The binder covered a surface made largely of loops on a DksA C4-type domain-containing protein from Gammaproteobacteria, where hydrophobic side chains lay beside polar and charged ones.

Target sequence: MPRDITHKKSHHNAQGPRAMTDDELISEFTRLAERDGKTVLEVGVVTWGGAHSHSPELSWKAFRQWSRPPTNERLAAAQMKALETSRFFRVCRHCKERVNAGHMLDQEICQSCAEKELGVTF

Starting antibody Fv: VH: EVQLVESGGGLVQPGGSLRLSCAASGFTHNRYFIHWVRQAPGKGLEWVARILMSSTYTRYADSVKGRFTISADTSKNTAYLQMNSLRAEDTAVYYCAKSNIGFWGWYFDVWGQGTLVTVSS VL: DIQMTQSPSSLSASVGDRVTITCRASQDLDDDGLNFLAWYQQKPGKAPKLLIYWADYLESGVPSRFSGSGSGTDFTLTISSLQPEDFATYYCQQYLSPTLTFGQGTKVEIK

The predicted pose of the binder on its target:
Amino acid sequence: MPRDITHKKSHHNAQGPRAMTDDELISEFTRLAERDGKTVLEVGVVTWGGAHSHSPELSWKAFRQWSRPPTNERLAAAQMKALETSRFFRVCRHCKERVNAGHMLDQEICQSCAEKELGVTF
Amino acid sequence: EVQLVESGGGLVQPGGSLRLSCAASGFTHNRYFIHWVRQAPGKGLEWVARILMSSTYTRYADSVKGRFTISADTSKNTAYLQMNSLRAEDTAVYYCAKSNIGFWGWYFDVWGQGTLVTVSS
Amino acid sequence: DIQMTQSPSSLSASVGDRVTITCRASQDLDDDGLNFLAWYQQKPGKAPKLLIYWADYLESGVPSRFSGSGSGTDFTLTISSLQPEDFATYYCQQYLSPTLTFGQGTKVEIK
């Protein structure tokens, strides 16, 4: 029997939850920052903050930097490269959706699929 | 500070049973795996079983399947290893160890100090 | 199961020496550019301690003289300048498979 699921996705409404597109992942998990006079593309990885965190947090990691602001083409290429970098994002082998690395349960399945298919309760 | 403490080891005859406990402290949530890893005297490390502390999601090594059962009491942040039909080759120091939920994989960042199980006539 | 084979089984070295330990997996441990291999140090009478994960990422608090390298099936742990406290047995471990396996260990003795 499936267990009662007490954690719902934030988009649980009449339209139902949906996977994030690449553009949505870029919007939520990448940012430009100014560091020591350089433009830096940072990538946010969801973490559970070890034993002391009560909720997930974003840990922002430097990924690419430029001495001058990048062109839109260079920025888009770097953002796409970030999505393809497995320490930041993984593709769930069950649902085939790309998710933040911290939203995986393990190397293969995302937390959403684990709730639905394995009866895991978060 | 995150800590794991094993207990319940002892001397038992072949065919007997024993229950080990792994008490976890310093956690504010149950979103991690607890594993049991054993080491026979003078030998290497052998992974035995794991459980996701927030669930009944378990996995066992083939050498213990059907004889050992891993479980958890999340209200006590404690995992258990029920060992039945014990054999001489189960003699080992039993460690519990932690891995993180998420992409991090099943490598063990926190270990207990171990509890000795001796299976002997 | 993925079999992990370490070499050598034991070695003796002097303080200051560069020490290398190898680990070979029976299957490729690469998944999407990451290698699912960890290294542990175990001193007599103590629990193992994590040194390296993902083949070449150093765990926080581990001295920088430790490093990992390799990919696919062949991996190396290097101690760049051996110290007296590095007397221990070292284990590799794969975590690509849901069934986790360790190498048989390499004992490092200080001359």

All structures and binding effects here were computed, not measured. Numbering is sequential along each chain, and "the parent" means the best design so far.

The first variant, heavy-chain Phe27Arg in CDR-H1, ranked about level with the parent and was not kept. Phenylalanine had no steady target contact, while arginine hydrogen-bonded to target His54. The pose shifted and heavy-chain Thr28 lost its packing against that histidine, suggesting an even trade.

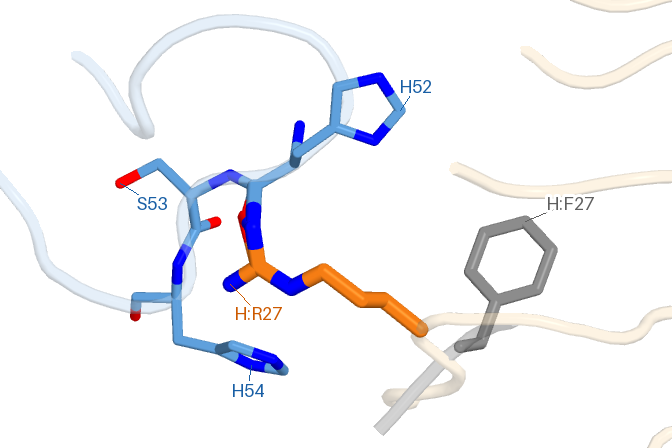
Heavy-chain Phe27Arg near target His52, Ser53 and His54, with the old binder overlaid on the new pose (old side chain gray, new orange, target blue). The close-ups each come from a single predicted structure, whose polar contacts are dashed; the text follows the consensus of the predictions, so the two can differ.

Combining heavy-chain Gly26Trp, Thr28Tyr and Phe33Ser made predicted affinity far lower. In the parent's CDR-H1, Gly26 had no steady contact, Thr28 hydrogen-bonded to the target Ser53 backbone, and Phe33 rested against target Leu105. The variant could not be placed reliably, so losing those interactions is only a possible cause.

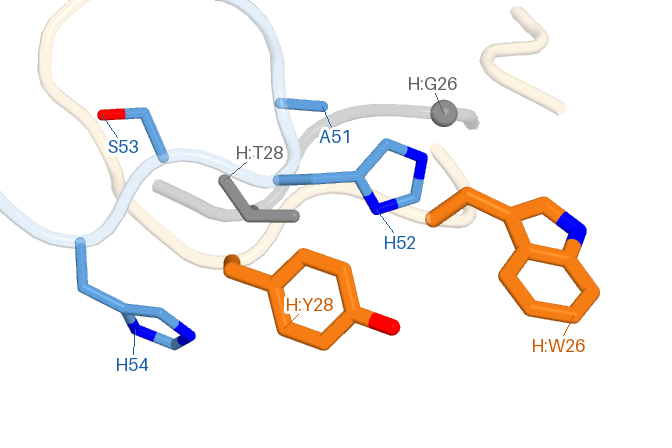
Heavy-chain Thr28Tyr and Gly26Trp beside target Ala51 through His54.

Heavy-chain Ile101Leu with Phe103Trp, in CDR-H3, ranked far worse. Ile101 had nestled among target Trp48, Leu105, Gln111 and Phe122, while Phe103 lay against a patch including target Arg87, Arg90 and Ala101. No dependable pose emerged. Both replacements preserved hydrophobic character, so shape may have mattered.

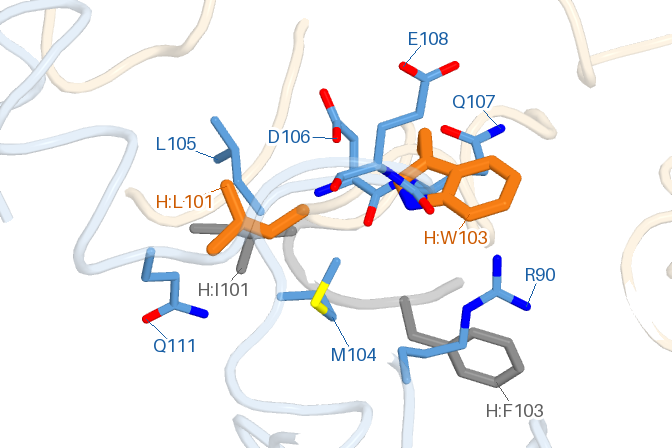
Heavy-chain Phe103Trp and Ile101Leu, overlaid on the parent's pose near target Arg90, Met104 and Leu105.

Heavy-chain Ser54Tyr in CDR-H2 left predicted affinity essentially unchanged and was set aside. Serine's hydrogen bond to the target Thr121 backbone disappeared, and tyrosine found no steady partner. A new bond from heavy-chain Arg31 to the target Phe122 backbone may have compensated.

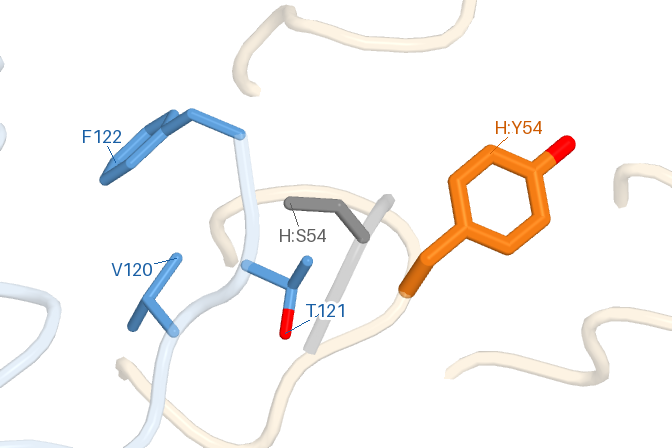
Heavy-chain Ser54Tyr beside target Val120, Thr121 and Phe122.

Heavy-chain Phe27Tyr plus Arg31Ser came out ahead in the prediction and became the parent. Tyr27 reached target Ala51, while the short serine largely gave up arginine's packing against target Trp48 and Phe122. Either the new contact or removing a charge from that hydrophobic patch could have helped.

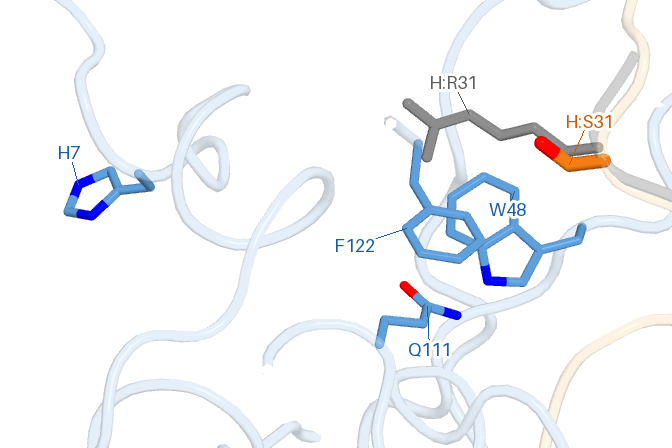
Heavy-chain Arg31Ser near target Trp48, Gln111 and Phe122.

Heavy-chain Leu52Glu in CDR-H2 was expected to enhance affinity and was carried forward. Leucine had touched target Leu105 and Phe122, whereas glutamate lay against Val120. Elsewhere, heavy-chain His29 gained contact with target Trp48 and Ser55. Glutamate formed no salt bridge, and the contacts did not clearly explain the gain.

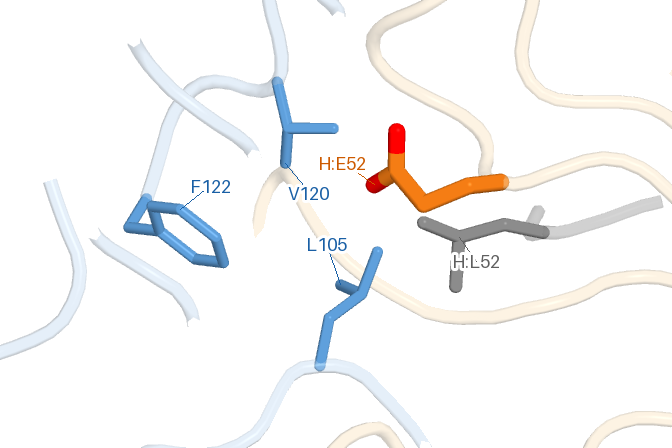
Heavy-chain Leu52Glu with target Leu105, Val120 and Phe122.

A variant carrying heavy-chain Ser55Gly, Phe103Trp and Trp106Gln fell far behind in the prediction. Ser55 had contacted target Val120, Phe103 the patch around target Arg90, and Trp106 target Asp106. With no trustworthy pose the cause stayed open, although Phe103Trp had now appeared in two large losses.

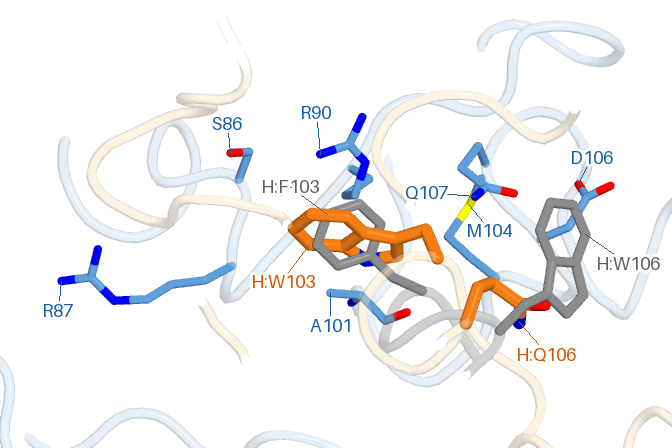
Heavy-chain Phe103Trp and Trp106Gln near target Arg90, Ala101 and Asp106.

With heavy-chain Gly105Pro, predicted affinity was higher, and the replacement joined the parent. Proline packed against target Asp106, where glycine had made no steady contact. Its heavy-chain neighbors gained too: Trp104 met target Arg90, and Trp106 hydrogen-bonded to target Gln107. Proline's restricted backbone may have steadied this arrangement of CDR-H3.

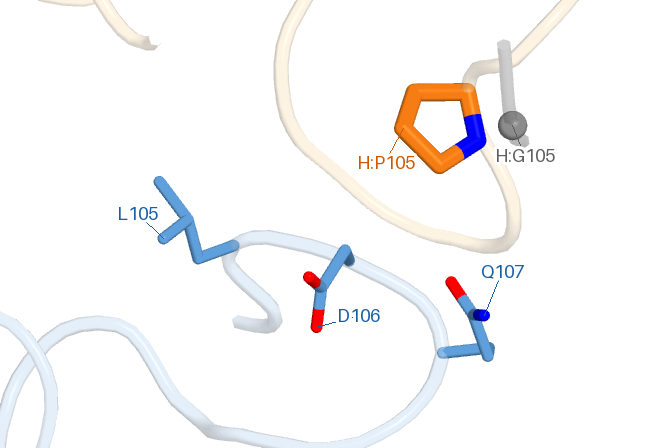
Heavy-chain Gly105Pro beside target Leu105, Asp106 and Gln107.

Heavy-chain Tyr57His, Asn100Leu and Phe103His together ranked far worse. Tyr57 had packed against target Leu105 and Leu118 and hydrogen-bonded to Asp106, while Asn100 only grazed target Trp48. Smaller, more polar histidines may have filled the sites of Tyr57 and Phe103 poorly, but there was no reliable pose to check.

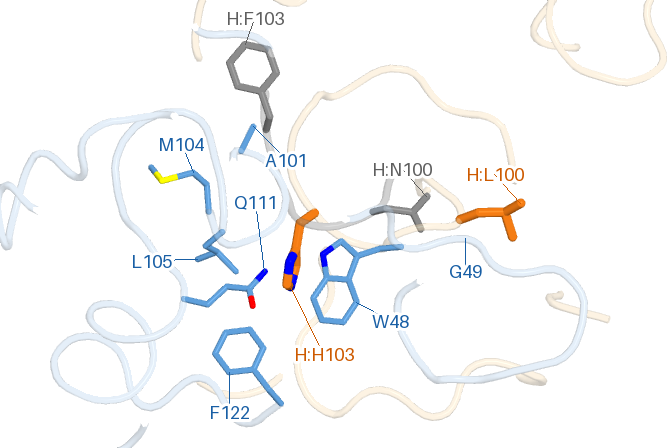
Heavy-chain Phe103His and Asn100Leu, overlaid on the parent's pose near target Trp48, Ala101 and Met104.

Light-chain Pro98Leu in CDR-L3 ranked about the same and was not adopted. Both side chains merely brushed target Gln107. New heavy-chain contacts with target Ala51 may have offset the lost salt bridge between light-chain Asp31 and target Arg90.

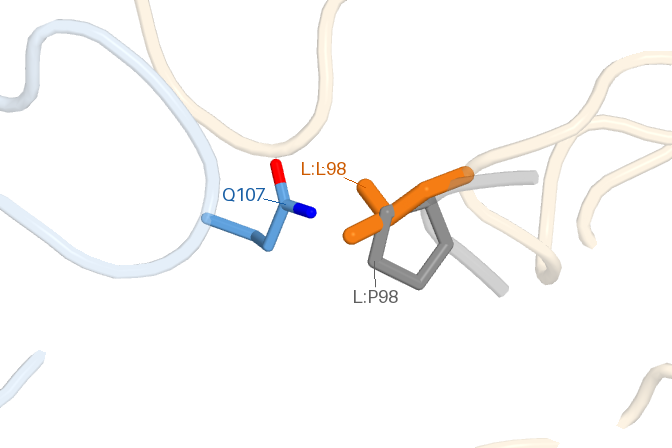
Light-chain Pro98Leu beside target Gln107.

Heavy-chain Trp104Val was expected to reduce affinity. The broad indole ring had lain against target Arg90 and Gln107, while valine kept no steady contact, probably because it was too short.

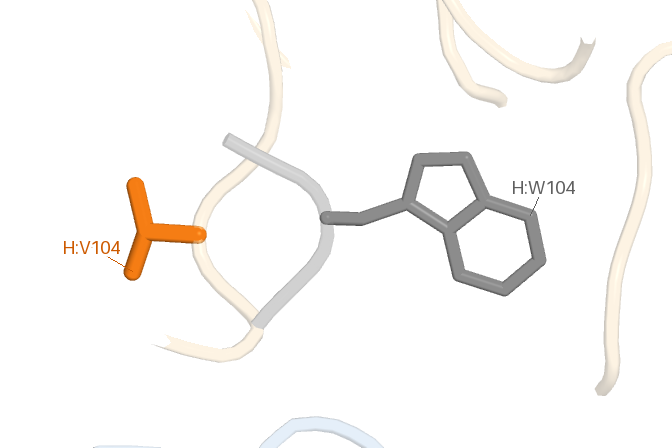
Heavy-chain Trp104Val, with the old binder overlaid on the new pose and no target residue close enough to draw.

Predicted affinity was far lower with heavy-chain Tyr27Phe, Trp104Asp and Trp106Gln. In a shifted pose, the ring at 27 moved from target His54 to Ala51, and Asp104 had no steady partner. Gln106 still touched target Gln107 but lost the hydrogen bond to it and the packing against target Asp106. Reduced aromatic surface in CDR-H3 plausibly contributed.

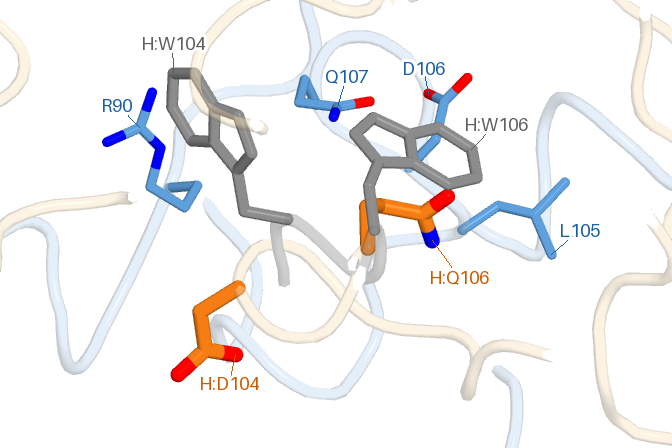
Heavy-chain Trp106Gln and Trp104Asp near target Arg90, Asp106 and Gln107.

Heavy-chain Asn30Leu and Tyr57Arg, joined by light-chain Leu34Arg, came out far behind in the prediction. Asn30 had touched target Phe122, Tyr57 had spanned target Leu105 and Leu118, and Leu34 had skimmed target Arg87. Positive charges beside leucines or another arginine could be unfavorable, though the variant's pose was too uncertain to tell.

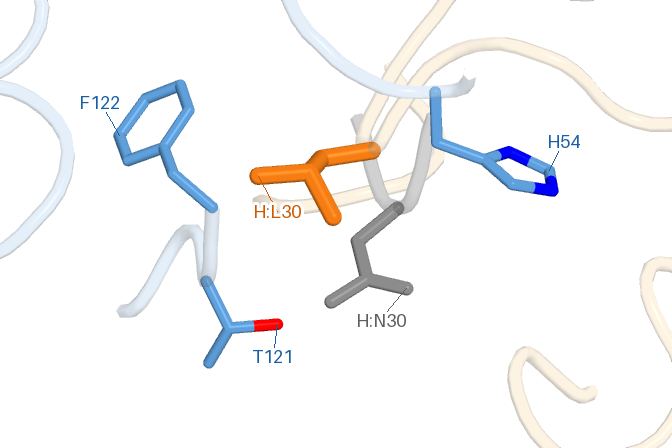
Heavy-chain Asn30Leu, overlaid on the parent's pose near target His54, Thr121 and Phe122.

Heavy-chain Trp104Asp alone ranked far worse. Like valine, aspartate lost the packing against target Arg90 and Gln107, and it formed no salt bridge with the arginine. The cost of an unpaired charge near the interface may explain the larger drop.

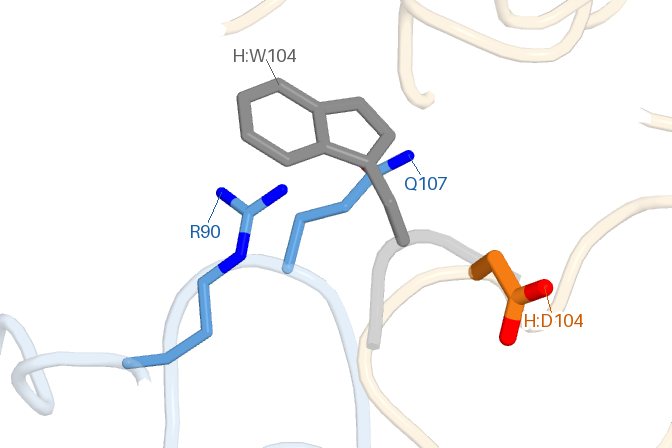
Heavy-chain Trp104Asp with target Arg90 and Gln107.

Heavy-chain His29Tyr and Pro105Gly, together with light-chain Pro98Leu, ranked far better and became the parent. Tyr29 kept histidine's contacts with target Trp48 and Ser55, extended across Gly50, Ser53, His54 and Pro56, and hydrogen-bonded to the Gly50 and Ser55 backbones. A larger ring with a hydroxyl seemed well suited to this loop's accessible backbone.

Gly105 gave up proline's contact, but light-chain Leu98 now lay along target Asp106, Gln107 and Glu108, and heavy-chain Arg50 formed a salt bridge with Asp106. Since Pro98Leu alone had been neutral and Gly105Pro had helped, the replacements may have depended on one another, and none can take sole credit.

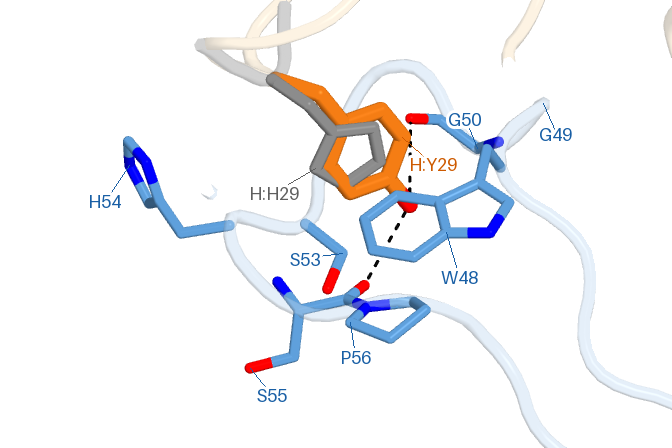
Heavy-chain His29Tyr with target Trp48, Gly50 and Ser53 through Pro56.

Heavy-chain Ser54Ala with light-chain Ser97Phe and Leu98Asn was expected to reduce affinity greatly. Alanine lost the bond to the target Thr121 backbone, and Phe97 found no steady contact where serine had grazed target Gln107. Asn98 bonded to the target Gln107 backbone but packed only against Asp106. The pose shifted, loosening heavy-chain Tyr29 from target Gly50 and Ser55, so the cost may have spread beyond the replaced positions.

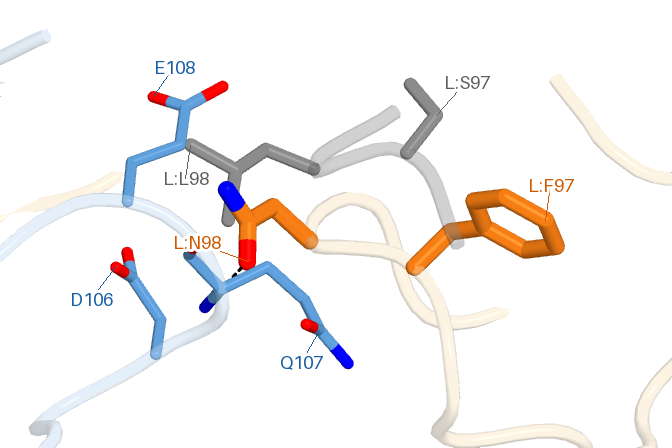
Light-chain Leu98Asn and Ser97Phe beside target Asp106, Gln107 and Glu108.

The best design overall carried heavy-chain Phe27Tyr, His29Tyr, Arg31Ser and Leu52Glu plus light-chain Pro98Leu, with heavy-chain position 105 back at glycine. It ranked far better than the start, and its interface was predicted with confidence.

Final Fv: VH: EVQLVESGGGLVQPGGSLRLSCAASGYTYNSYFIHWVRQAPGKGLEWVARIEMSSTYTRYADSVKGRFTISADTSKNTAYLQMNSLRAEDTAVYYCAKSNIGFWGWYFDVWGQGTLVTVSS VL: DIQMTQSPSSLSASVGDRVTITCRASQDLDDDGLNFLAWYQQKPGKAPKLLIYWADYLESGVPSRFSGSGSGTDFTLTISSLQPEDFATYYCQQYLSLTLTFGQGTKVEIK

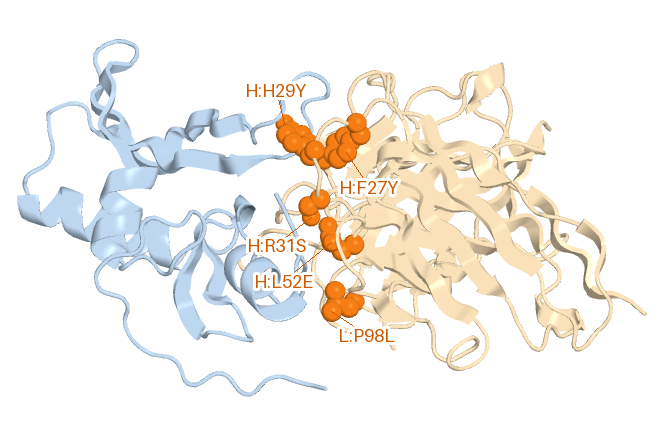
The final complex, with the target pale blue, the binder pale orange and side chains differing from the start as orange spheres.

For this target, the predictions favored a hydrophobic, aromatic-rich heavy-chain CDR-H3: Ile101 among target Trp48, Leu105 and Phe122, Phe103 against target Arg87 and Arg90, Trp104 by target Val45 and Arg87, and Trp106 along target Met104 to Gln107. Of these, only Trp104 was probed by single replacements. Around that core, they favored heavy-chain tyrosines able to both pack and hydrogen-bond, at 29 on the target's Trp48 to Pro56 loop and at 57 beside target Leu105 and Asp106. Heavy-chain Glu52 was preferred over leucine, while heavy-chain Tyr27 and Ser31 and light-chain Leu98 came out ahead only in combinations.

The predictions argued against a small or acidic side chain at heavy-chain 104. They also disfavored every combination that replaced heavy-chain Tyr57, Phe103 or Trp106, even when one aromatic ring was exchanged for another.